The target is the nucleoid-associated protein H7338_01405 from the Terrabacteria group, shown here as a sequence that may be one domain of it: MRNLGGGMGDMGKIMKQAQQMQAKLLEAQNELASVEVQGTSGGGLVKITVTGKHEVKSVTIAKEAVDPEDVETLEDLVLAACRDAISKANAVAQGKMNDATGGMPIPGMDKMF
The binder is an antibody Fv, a heavy-chain variable domain (HC) paired with a light-chain one (LC), and its starting sequence is: VH: DVQLQESGPSLVKPSQTLSLTCSVTGDHDDDSYWSWIRKFPGNRLEYMGYVFKTGNPFYNPSLKSRISITRDTSKNQYYLDLNSVTTEDTATYYCANDELDYWGQGTLVTVSA VL: DIVLTQSPATLSVTPGNSVSLSCRASQSINYLLHWYQQKSHESPRLLIKYARQLLSGIPSRFSGSGSGTDFTLSINSVETEDFGMYFCQQNFDLPLTFGGGTKLEIK

Here is the predicted structure of the unmutated complex.
Amino acid sequence: MRNLGGGMGDMGKIMKQAQQMQAKLLEAQNELASVEVQGTSGGGLVKITVTGKHEVKSVTIAKEAVDPEDVETLEDLVLAACRDAISKANAVAQGKMNDATGGMPIPGMDKMF
Amino acid sequence: DVQLQESGPSLVKPSQTLSLTCSVTGDHDDDSYWSWIRKFPGNRLEYMGYVFKTGNPFYNPSLKSRISITRDTSKNQYYLDLNSVTTEDTATYYCANDELDYWGQGTLVTVSA
Amino acid sequence: DIVLTQSPATLSVTPGNSVSLSCRASQSINYLLHWYQQKSHESPRLLIKYARQLLSGIPSRFSGSGSGTDFTLSINSVETEDFGMYFCQQNFDLPLTFGGGTKLEIK
Repeated sequence: MRNLGGGMGDMGKIMKQAQQMQAKLLEAQNELASVEVQGTSGGGLVKITVTGKHEVKSVTIAKEAVDPEDVETLEDLVLAACRDAISKANAVAQGKMNDATGGMPIPGMDKMF
Repeated sequence: DVQLQESGPSLVKPSQTLSLTCSVTGDHDDDSYWSWIRKFPGNRLEYMGYVFKTGNPFYNPSLKSRISITRDTSKNQYYLDLNSVTTEDTATYYCANDELDYWGQGTLVTVSA
Repeated sequence: DIVLTQSPATLSVTPGNSVSLSCRASQSINYLLHWYQQKSHESPRLLIKYARQLLSGIPSRFSGSGSGTDFTLSINSVETEDFGMYFCQQNFDLPLTFGGGTKLEIK
């Protein structure tokens, strides 16, 4: 048995790096559950708060956005606020996951969100 | 794609009301509201506010007592009124869509006695 | 209001060299920052959404990085068409605010 030049074997080092990346990825995912972003439409006529994991926390609708004779406008406002909230949540999630992996691509990462 | 064009006077006297029109054409069904932004001499940009197709506005608090943003949906036109102007309101005025990815060409308004 | 501070105010560069433009926010805005280019006699043009997402049709020599309070726009191998003003804009809270701009000019 030779122990000259000392260092971890390539297999052991690769496995340790993979475990460290897994831990950073799990930590980033846990942080997403507590981060909140707010999507808005109509300058705040509709506000939707979601987490980085897309859990909806609250919806507020100003009375001024509600017209019984024009429900389609309210539907458009709600849709716009939802899209805004999800876009912001995805942007935060993408950023956090990229930071956790040092920018390395992860197979299936786009499907996690 | 959507096109936006600002129009209105290029010269306004102090204490008067600055009135501008934003005309919107092209494919704009996905846009929920229309914004006004101005650029001062020296390249400082200020977000002024917006108006929804429903007529509900948001105003930057810095302008709240002086600004009015309205619309005429039958003409696809959106209006900016800024009351009691001073020389400090001299700027290039832009209208833009809700995501701020489409801007008009801008119109220079000079406030001078 | 969220203040965005851009530096440097002016950056002189020879075409072919690479540059980095800085934007610092007065509070964390996560990744909710956009970058615009404005050339002489033109309207602002959106280059990058959400700190890092390059819009369709924007050359790949442009890239964005950063999060929280510190953001960078990078241009790899500047071309003559890239000279002009660059603005950052936060989309975290109302009112939307812009940075003071960086002028990119030929050296």

Residues are numbered straight along each chain, not by an antibody scheme. Where does this binder sit? On the target, the site combines a flexible, glycine-rich loop (Gly42 to Gly44), the strands beside it, and helical surface running from about Glu72 to Asp99. That surface is mixed: small and greasy residues such as Ala80, Ala91 and Val92 lie among charged ones such as Arg83, Lys88 and Asp99.

In the starting model, HC Tyr50 reaches the loop with a hydrogen bond to the backbone of Gly42, and HC Phe58 rests on Gly43. The LC covers the helical side: Asn30 and Tyr31 meet Val92, Leu32 lies on Lys88, Tyr50 covers Ala91, Arg52 forms a salt bridge with Asp99, and Gln53 hydrogen-bonds to Gln94. LC Leu94 touches Gly43.

Every structure and every binding outcome here is a computer prediction; none has been measured. Each variant is compared with the reference, the best design so far, which at first is the starting design.

What happens if two loops change at once, with N56E in CDR-H2 and Y31M in CDR-L1? HC Asn56 has no lasting contact with the target. LC Tyr31 is busy, packing against Val92, Gly95 and Lys96 and hydrogen-bonding to Asp99. The pair is predicted to bind worse, so the reference stays. The model gives no dependable placement for either new side chain. Losing the tyrosine's polar group may contribute, since methionine cannot replace its hydrogen bond, but the two changes are not separated.

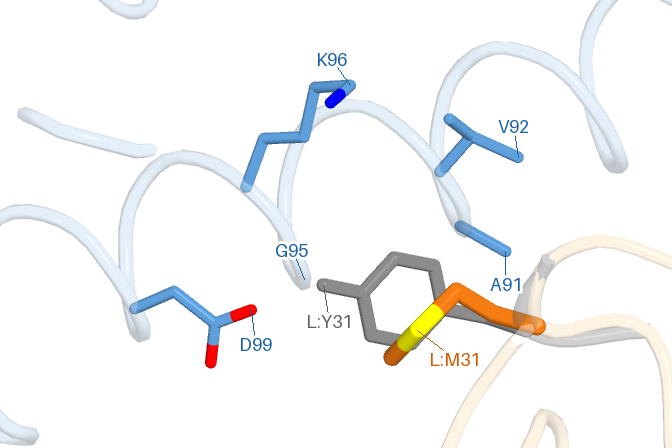
LC Y31M, with the old side chain in gray, the new one in orange, and the target's Val92, Gly95, Lys96 and Asp99 among the residues in blue. In every panel, a dashed line is a polar contact in that particular model; the text goes by what most predictions agree on, which may be fewer bonds.

If HC Asn56 touches nothing steadily, does it matter if its side chain goes altogether? The change is N56G, alone. It is predicted to be tolerated, with binding about level, and the reference is kept. Glycine makes no steady contact either, which fits: there was little to lose.

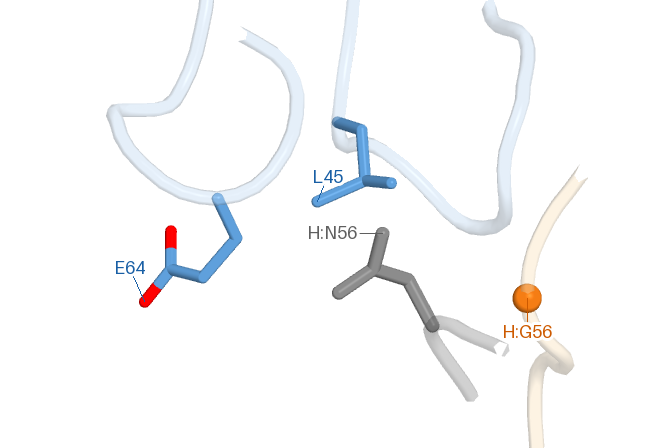
HC N56G, shown with the target's Leu45 and Glu64.

Now consider LC Tyr50, in CDR-L2, which packs on the target's Ala91. Would another greasy residue do, as in Y50L? The model says no: the change is computed to be strongly unfavorable, and the reference is unchanged. No trustworthy arrangement emerges, so there are no new contacts to compare. Leucine is smaller and lacks both the ring and the hydroxyl, which probably leaves this surface less well covered.

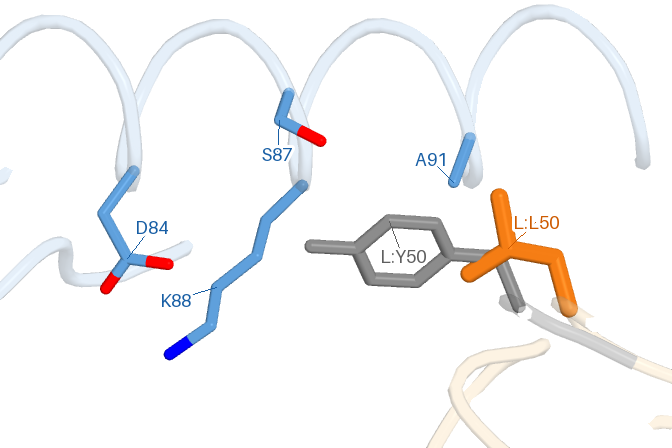
LC Y50L, shown with the target's Asp84, Ser87, Lys88 and Ala91.

Return to HC position 56, where asparagine still makes no steady contact. What does a large aromatic side chain do there, in N56F? This variant is predicted to bind better, and it becomes the reference. Phe56 now packs against Gly42, Leu45, Thr73 and Leu77 of the target. The likely reason is that a big nonpolar ring can use the greasy surface offered by the two leucines, which asparagine leaves unused.

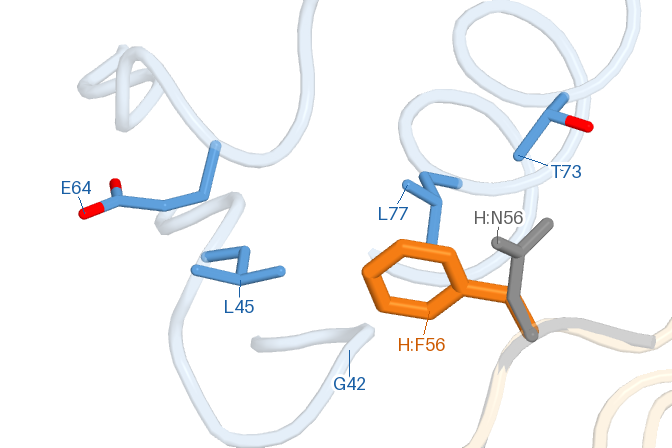
HC N56F, with the old binder laid onto the new pose, near the target's Gly42, Leu45, Thr73 and Leu77.

LC Leu32, in CDR-L1, packs on the target's Lys88. Lysine is charged, so might a polar partner suit it better, as in L32Q? On the contrary, the change is predicted to be severely damaging, and the reference holds. The glutamine has no reliable modelled position. One inference is that this spot values nonpolar contact, perhaps with the long carbon chain of the lysine, more than polarity.

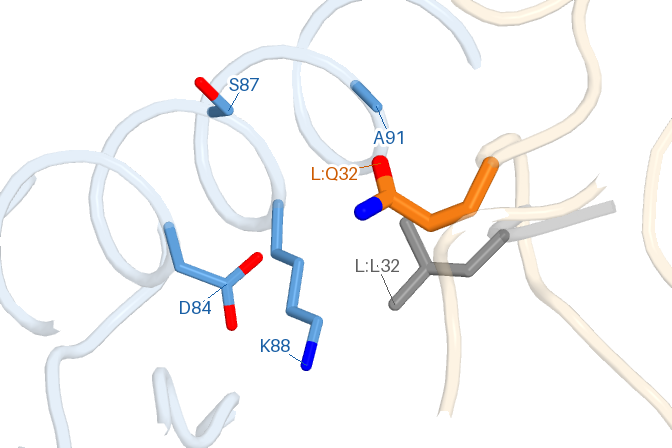
LC L32Q, shown with the target's Asp84, Ser87, Lys88 and Ala91.

What about putting a negative charge near that same lysine? LC Phe92, in CDR-L3, only grazes Lys88, and the change is F92E. Binding is computed to be essentially unchanged, so the reference stays. The backbone of Glu92 gains a hydrogen bond to Lys88, while the backbone of neighboring Asn91 loses its own, and LC Leu94 no longer packs on Gly43. No salt bridge appears, and the gains and losses may simply offset each other.

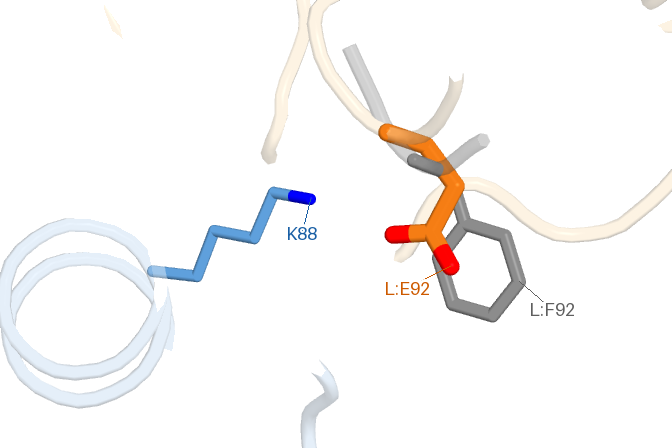
LC F92E, shown with the target's Lys88.

How much can one hydroxyl group be worth? HC Tyr50, in CDR-H2, uses its side chain to hydrogen-bond to the backbone of the target's Gly42. The change Y50F keeps the ring and removes the hydroxyl. It is predicted to weaken binding greatly, and the reference is not replaced. The interface is no longer modelled with confidence. Phenylalanine cannot make that hydrogen bond, and this is the probable cause.

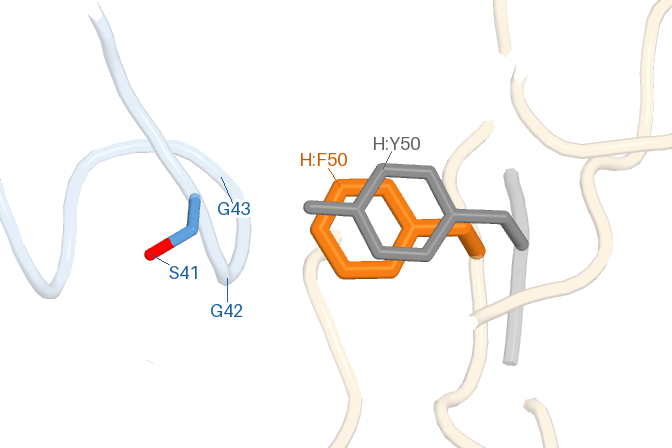
HC Y50F, shown with the target's Ser41, Gly42 and Gly43.

HC Asp30, in CDR-H1, comes close to the target's Arg83 but hardly makes contact. Does its negative charge matter, or can a neutral side chain stand in, as in D30Q? The swap is predicted to be tolerated, with no real difference, and the reference remains. Gln30 has no steady contact. Since the aspartate was contributing so little, a neutral result is unsurprising.

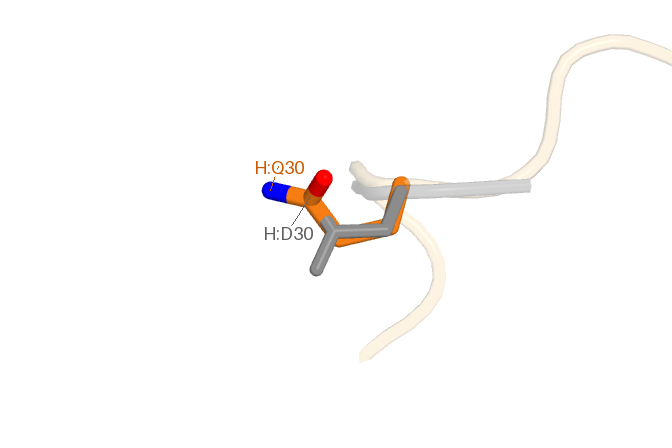
HC D30Q, where no target residue is close enough to be drawn.

Go back to LC position 32, where Leu32 still lies on Lys88. Polar glutamine has been tried; what of a larger, aromatic residue, L32F? The change is predicted to be highly advantageous, and it is carried forward into the reference. Phe32 packs on Val37 and Val92 as well as Lys88. Nearby, LC Tyr50 gains contact with Ser87, while LC Asn30 loses its packing on Val92. The larger nonpolar ring probably covers more of the greasy surface beside the lysine.

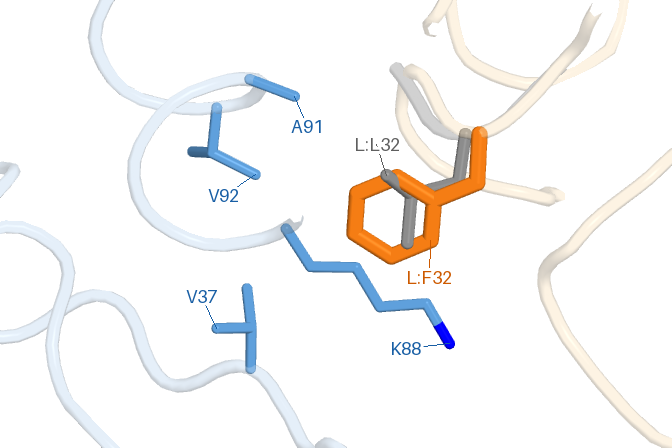
LC L32F, shown with the target's Val37, Lys88, Ala91 and Val92.

If one phenylalanine suits CDR-L1, will a second one nearby suit it too? LC Asn30 now touches Val37 and Val92 only lightly, and the change is N30F. This variant is predicted to bind far worse, so the reference is retained. Yet Phe30 packs on both valines, and HC Phe56 regains contact with Gly42. The contacts do not explain the loss, a reminder that added contact is not always added affinity, even in a model.

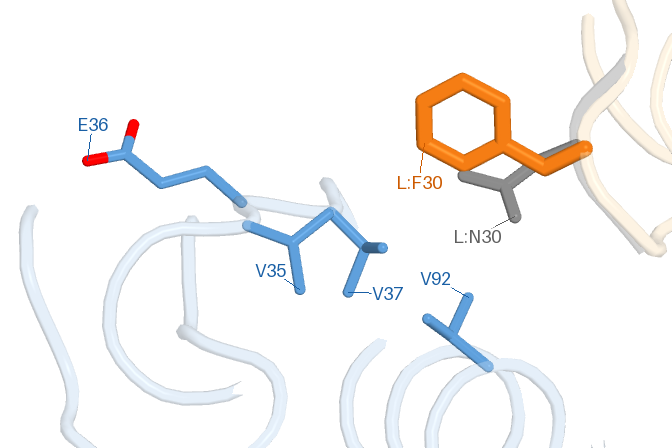
LC N30F, shown with the target's Val35, Glu36, Val37 and Val92.

Does LC position 32 need a ring, or just a long nonpolar side chain? Phe32 packs on Val37, Lys88 and Val92, and the change is F32M. It is computed to be unfavorable, and Phe32 stays in the reference. Met32 keeps Lys88 but gives up both valines; a new hydrogen bond from LC Arg52 to Asn98 does not make up for this in the prediction. The slimmer, non-aromatic side chain seems to cover less of the surface.

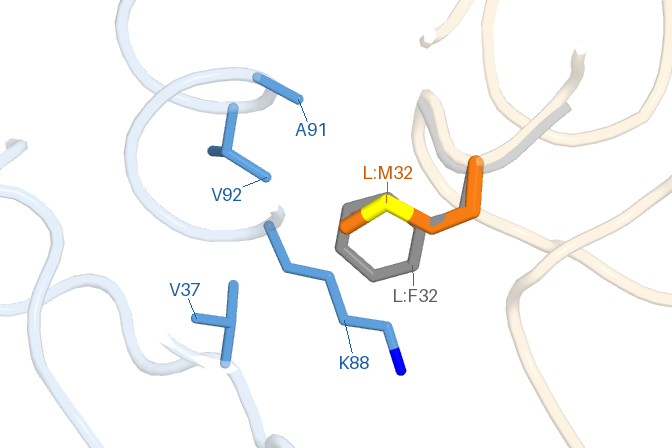
LC F32M, shown with the target's Val37, Lys88, Ala91 and Val92.

Next, two changes together: T54S in CDR-H2 and L94D in CDR-L3. HC Thr54 packs on Glu72 and Thr73 and hydrogen-bonds to Thr73, while LC Leu94 packs on Gly43. Does trimming one and charging the other help? The pair is predicted to strengthen binding, and both changes enter the reference. Ser54 keeps the old contacts and adds hydrogen bonds to Asp76, including one from its backbone. Asp94 merely brushes Thr40, Gly43 and Gly44. Serine's smaller size may allow the closer approach to Asp76, but the credit cannot be divided between the two changes.

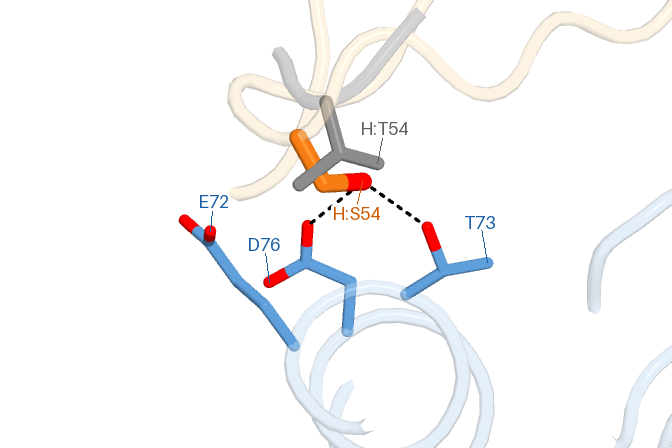
HC T54S, shown with the target's Glu72, Thr73 and Asp76.

What if both HC loops change, with D30I in CDR-H1 and S54E in CDR-H2? The backbone of Asp30 now hydrogen-bonds to Arg83, and Ser54 has its contacts with Glu72, Thr73 and Asp76. Together the changes are predicted to be damaging, and the reference stands. Neither new residue holds a steady contact. Glutamate brings negative charge toward Glu72 and Asp76, so repulsion is a plausible factor, though the result belongs to the pair.

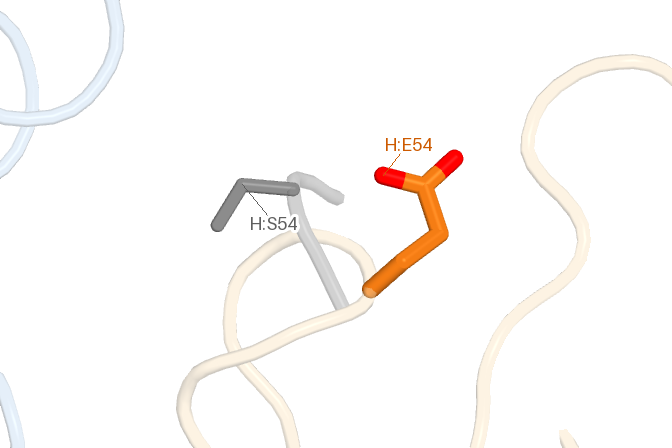
HC S54E, with the old binder laid onto the new pose and no target residue close enough to be drawn.

Take HC position 30 by itself. If its contact with Arg83 comes from the backbone, does a small neutral side chain keep it, as in D30S? It does, and the change is predicted to be tolerated, leaving binding about the same and the reference in place. Ser30 makes the same backbone hydrogen bond to Arg83. That bond does not depend on the aspartate's charge, which may be why so little shifts.

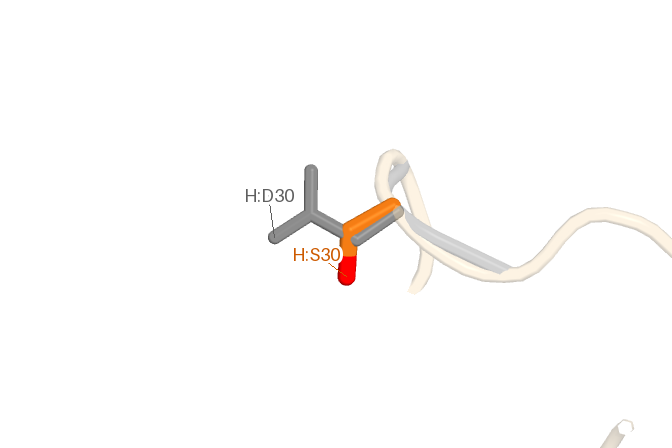
HC D30S, where no target residue is close enough to be drawn.

HC Phe52, in CDR-H2, packs on Asp76, Leu77 and Ala80. Must this greasy contact be aromatic, or will F52M serve? Methionine is computed to be about as favorable, and the reference does not change. Met52 holds on to Asp76 and Leu77 and lets go of Ala80. A flexible nonpolar side chain seems able to do most of the same work here.

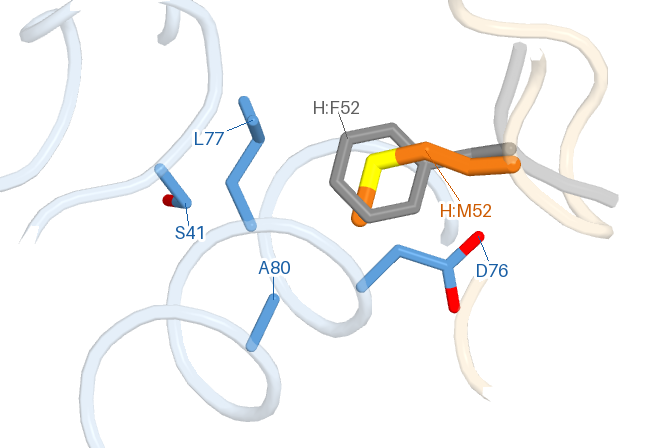
HC F52M, shown with the target's Ser41, Asp76, Leu77 and Ala80.

Could LC position 32 take an even larger ring? This variant joins F32W to D30Q in the HC. In the reference, Phe32 packs on Lys88 and Val92, and the backbone of Asp30 hydrogen-bonds to Arg83. The combination is predicted to bind worse, so neither change is kept. Gln30 retains the backbone bond and adds another hydrogen bond to Arg83. Trp32 touches Val37 and Lys88 but not Val92, and LC Tyr31 loses its hydrogen bond to Asp99. Tryptophan's bulk may be too much for this spot, although the pairing leaves that unproven.

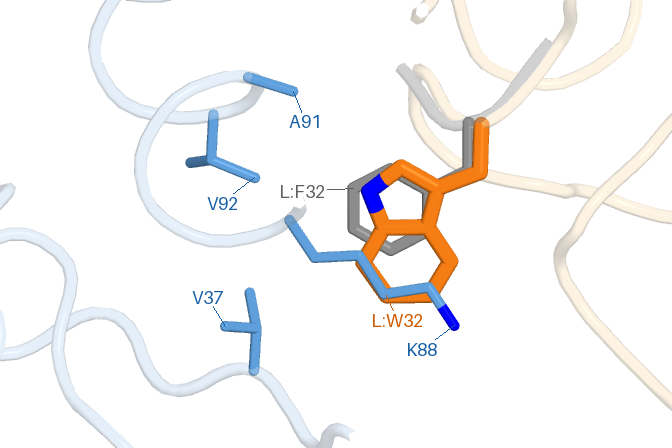
LC F32W, shown with the target's Val37, Lys88, Ala91 and Val92.

And if CDR-H2 is given a positive charge facing Asp76, along with a smaller greasy residue? The changes are S54K and F56L. Ser54 contacts Glu72, Thr73 and Asp76; Phe56 packs on Leu45, Thr73 and Leu77. Despite the appealing charge match, the pair is predicted to weaken binding, and the reference survives. Lys54 does form a salt bridge with Asp76 and packs on Glu72, but its contacts with Thr73 are gone. Leu56 loses Leu45. The smaller side chain at 56 may cost some coverage, but the two effects cannot be told apart.

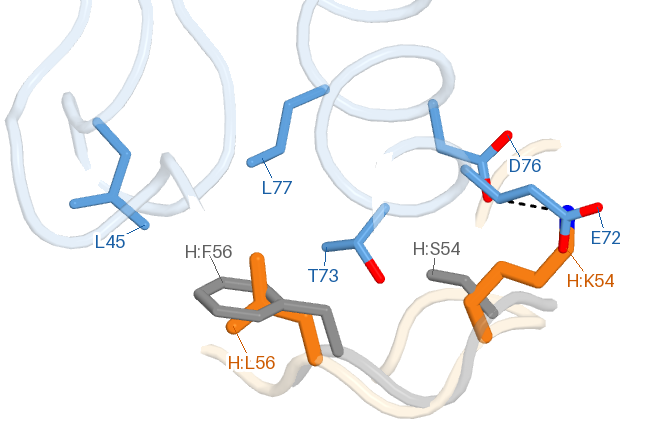
HC S54K and F56L, shown with the target's Leu45, Glu72, Thr73, Asp76 and Leu77.

So which design stands at the end? It is the reference carrying HC T54S and N56F with LC L32F and L94D, and it is predicted to bind far better than the starting design: VH: DVQLQESGPSLVKPSQTLSLTCSVTGDHDDDSYWSWIRKFPGNRLEYMGYVFKSGFPFYNPSLKSRISITRDTSKNQYYLDLNSVTTEDTATYYCANDELDYWGQGTLVTVSA VL: DIVLTQSPATLSVTPGNSVSLSCRASQSINYFLHWYQQKSHESPRLLIKYARQLLSGIPSRFSGSGSGTDFTLSINSVETEDFGMYFCQQNFDDPLTFGGGTKLEIK

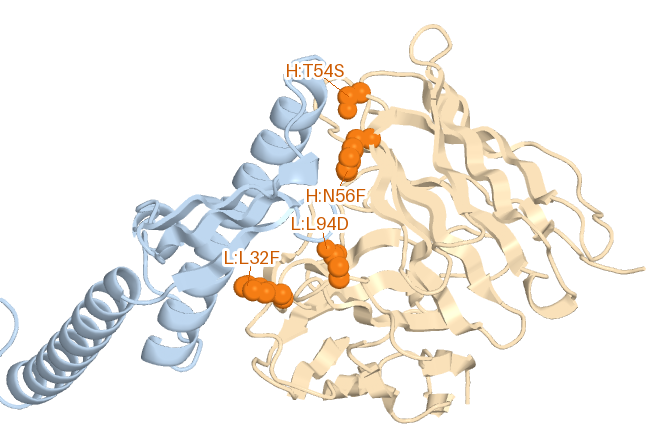
The whole final complex, with the target in pale blue, the binder in pale orange, and the side chains that differ from the start as orange spheres.

What, then, does this target want from a binder? Near the glycine loop, the predictions favor a tyrosine at HC 50, whose side chain bonds to the backbone of Gly42; phenylalanine is not an adequate stand-in. Beside it, HC 56 favors a large aromatic residue over Leu45, Thr73 and Leu77. Asparagine and glycine leave that surface unused, and leucine looks weaker, though it was tried only alongside another change. HC 52 needs a sizable nonpolar side chain, and either phenylalanine or methionine will do.

At HC 54, small and polar looks best, close to Glu72, Thr73 and Asp76. Glutamate and lysine both appear in weaker variants, but always with a partner change, as does the favored serine, so this lesson is provisional. HC 30 is forgiving: aspartate, serine and, when tried alone, glutamine are predicted to perform alike.

On the helical side, LC 32 is the most telling position. The predictions favor phenylalanine over Lys88 and Val92. Leucine and methionine fall short, glutamine is much worse, and tryptophan looks too large, with the doubt that its variant also changed HC 30. LC 50 favors tyrosine over leucine against Ala91 and its neighbors. LC 31 probably benefits from tyrosine's mix of ring and hydroxyl, while LC 30 is better left as asparagine than filled with phenylalanine. LC Arg52 and Gln53, with their polar links to Asp99 and Gln94, were never varied, so their importance is untested.

The broad pattern is to place aromatic rings on the greasy patches, keep the precise polar contacts, and avoid two tempting errors: assuming that a charged neighbor calls for a charged or polar partner, and assuming that more contact always means tighter predicted binding.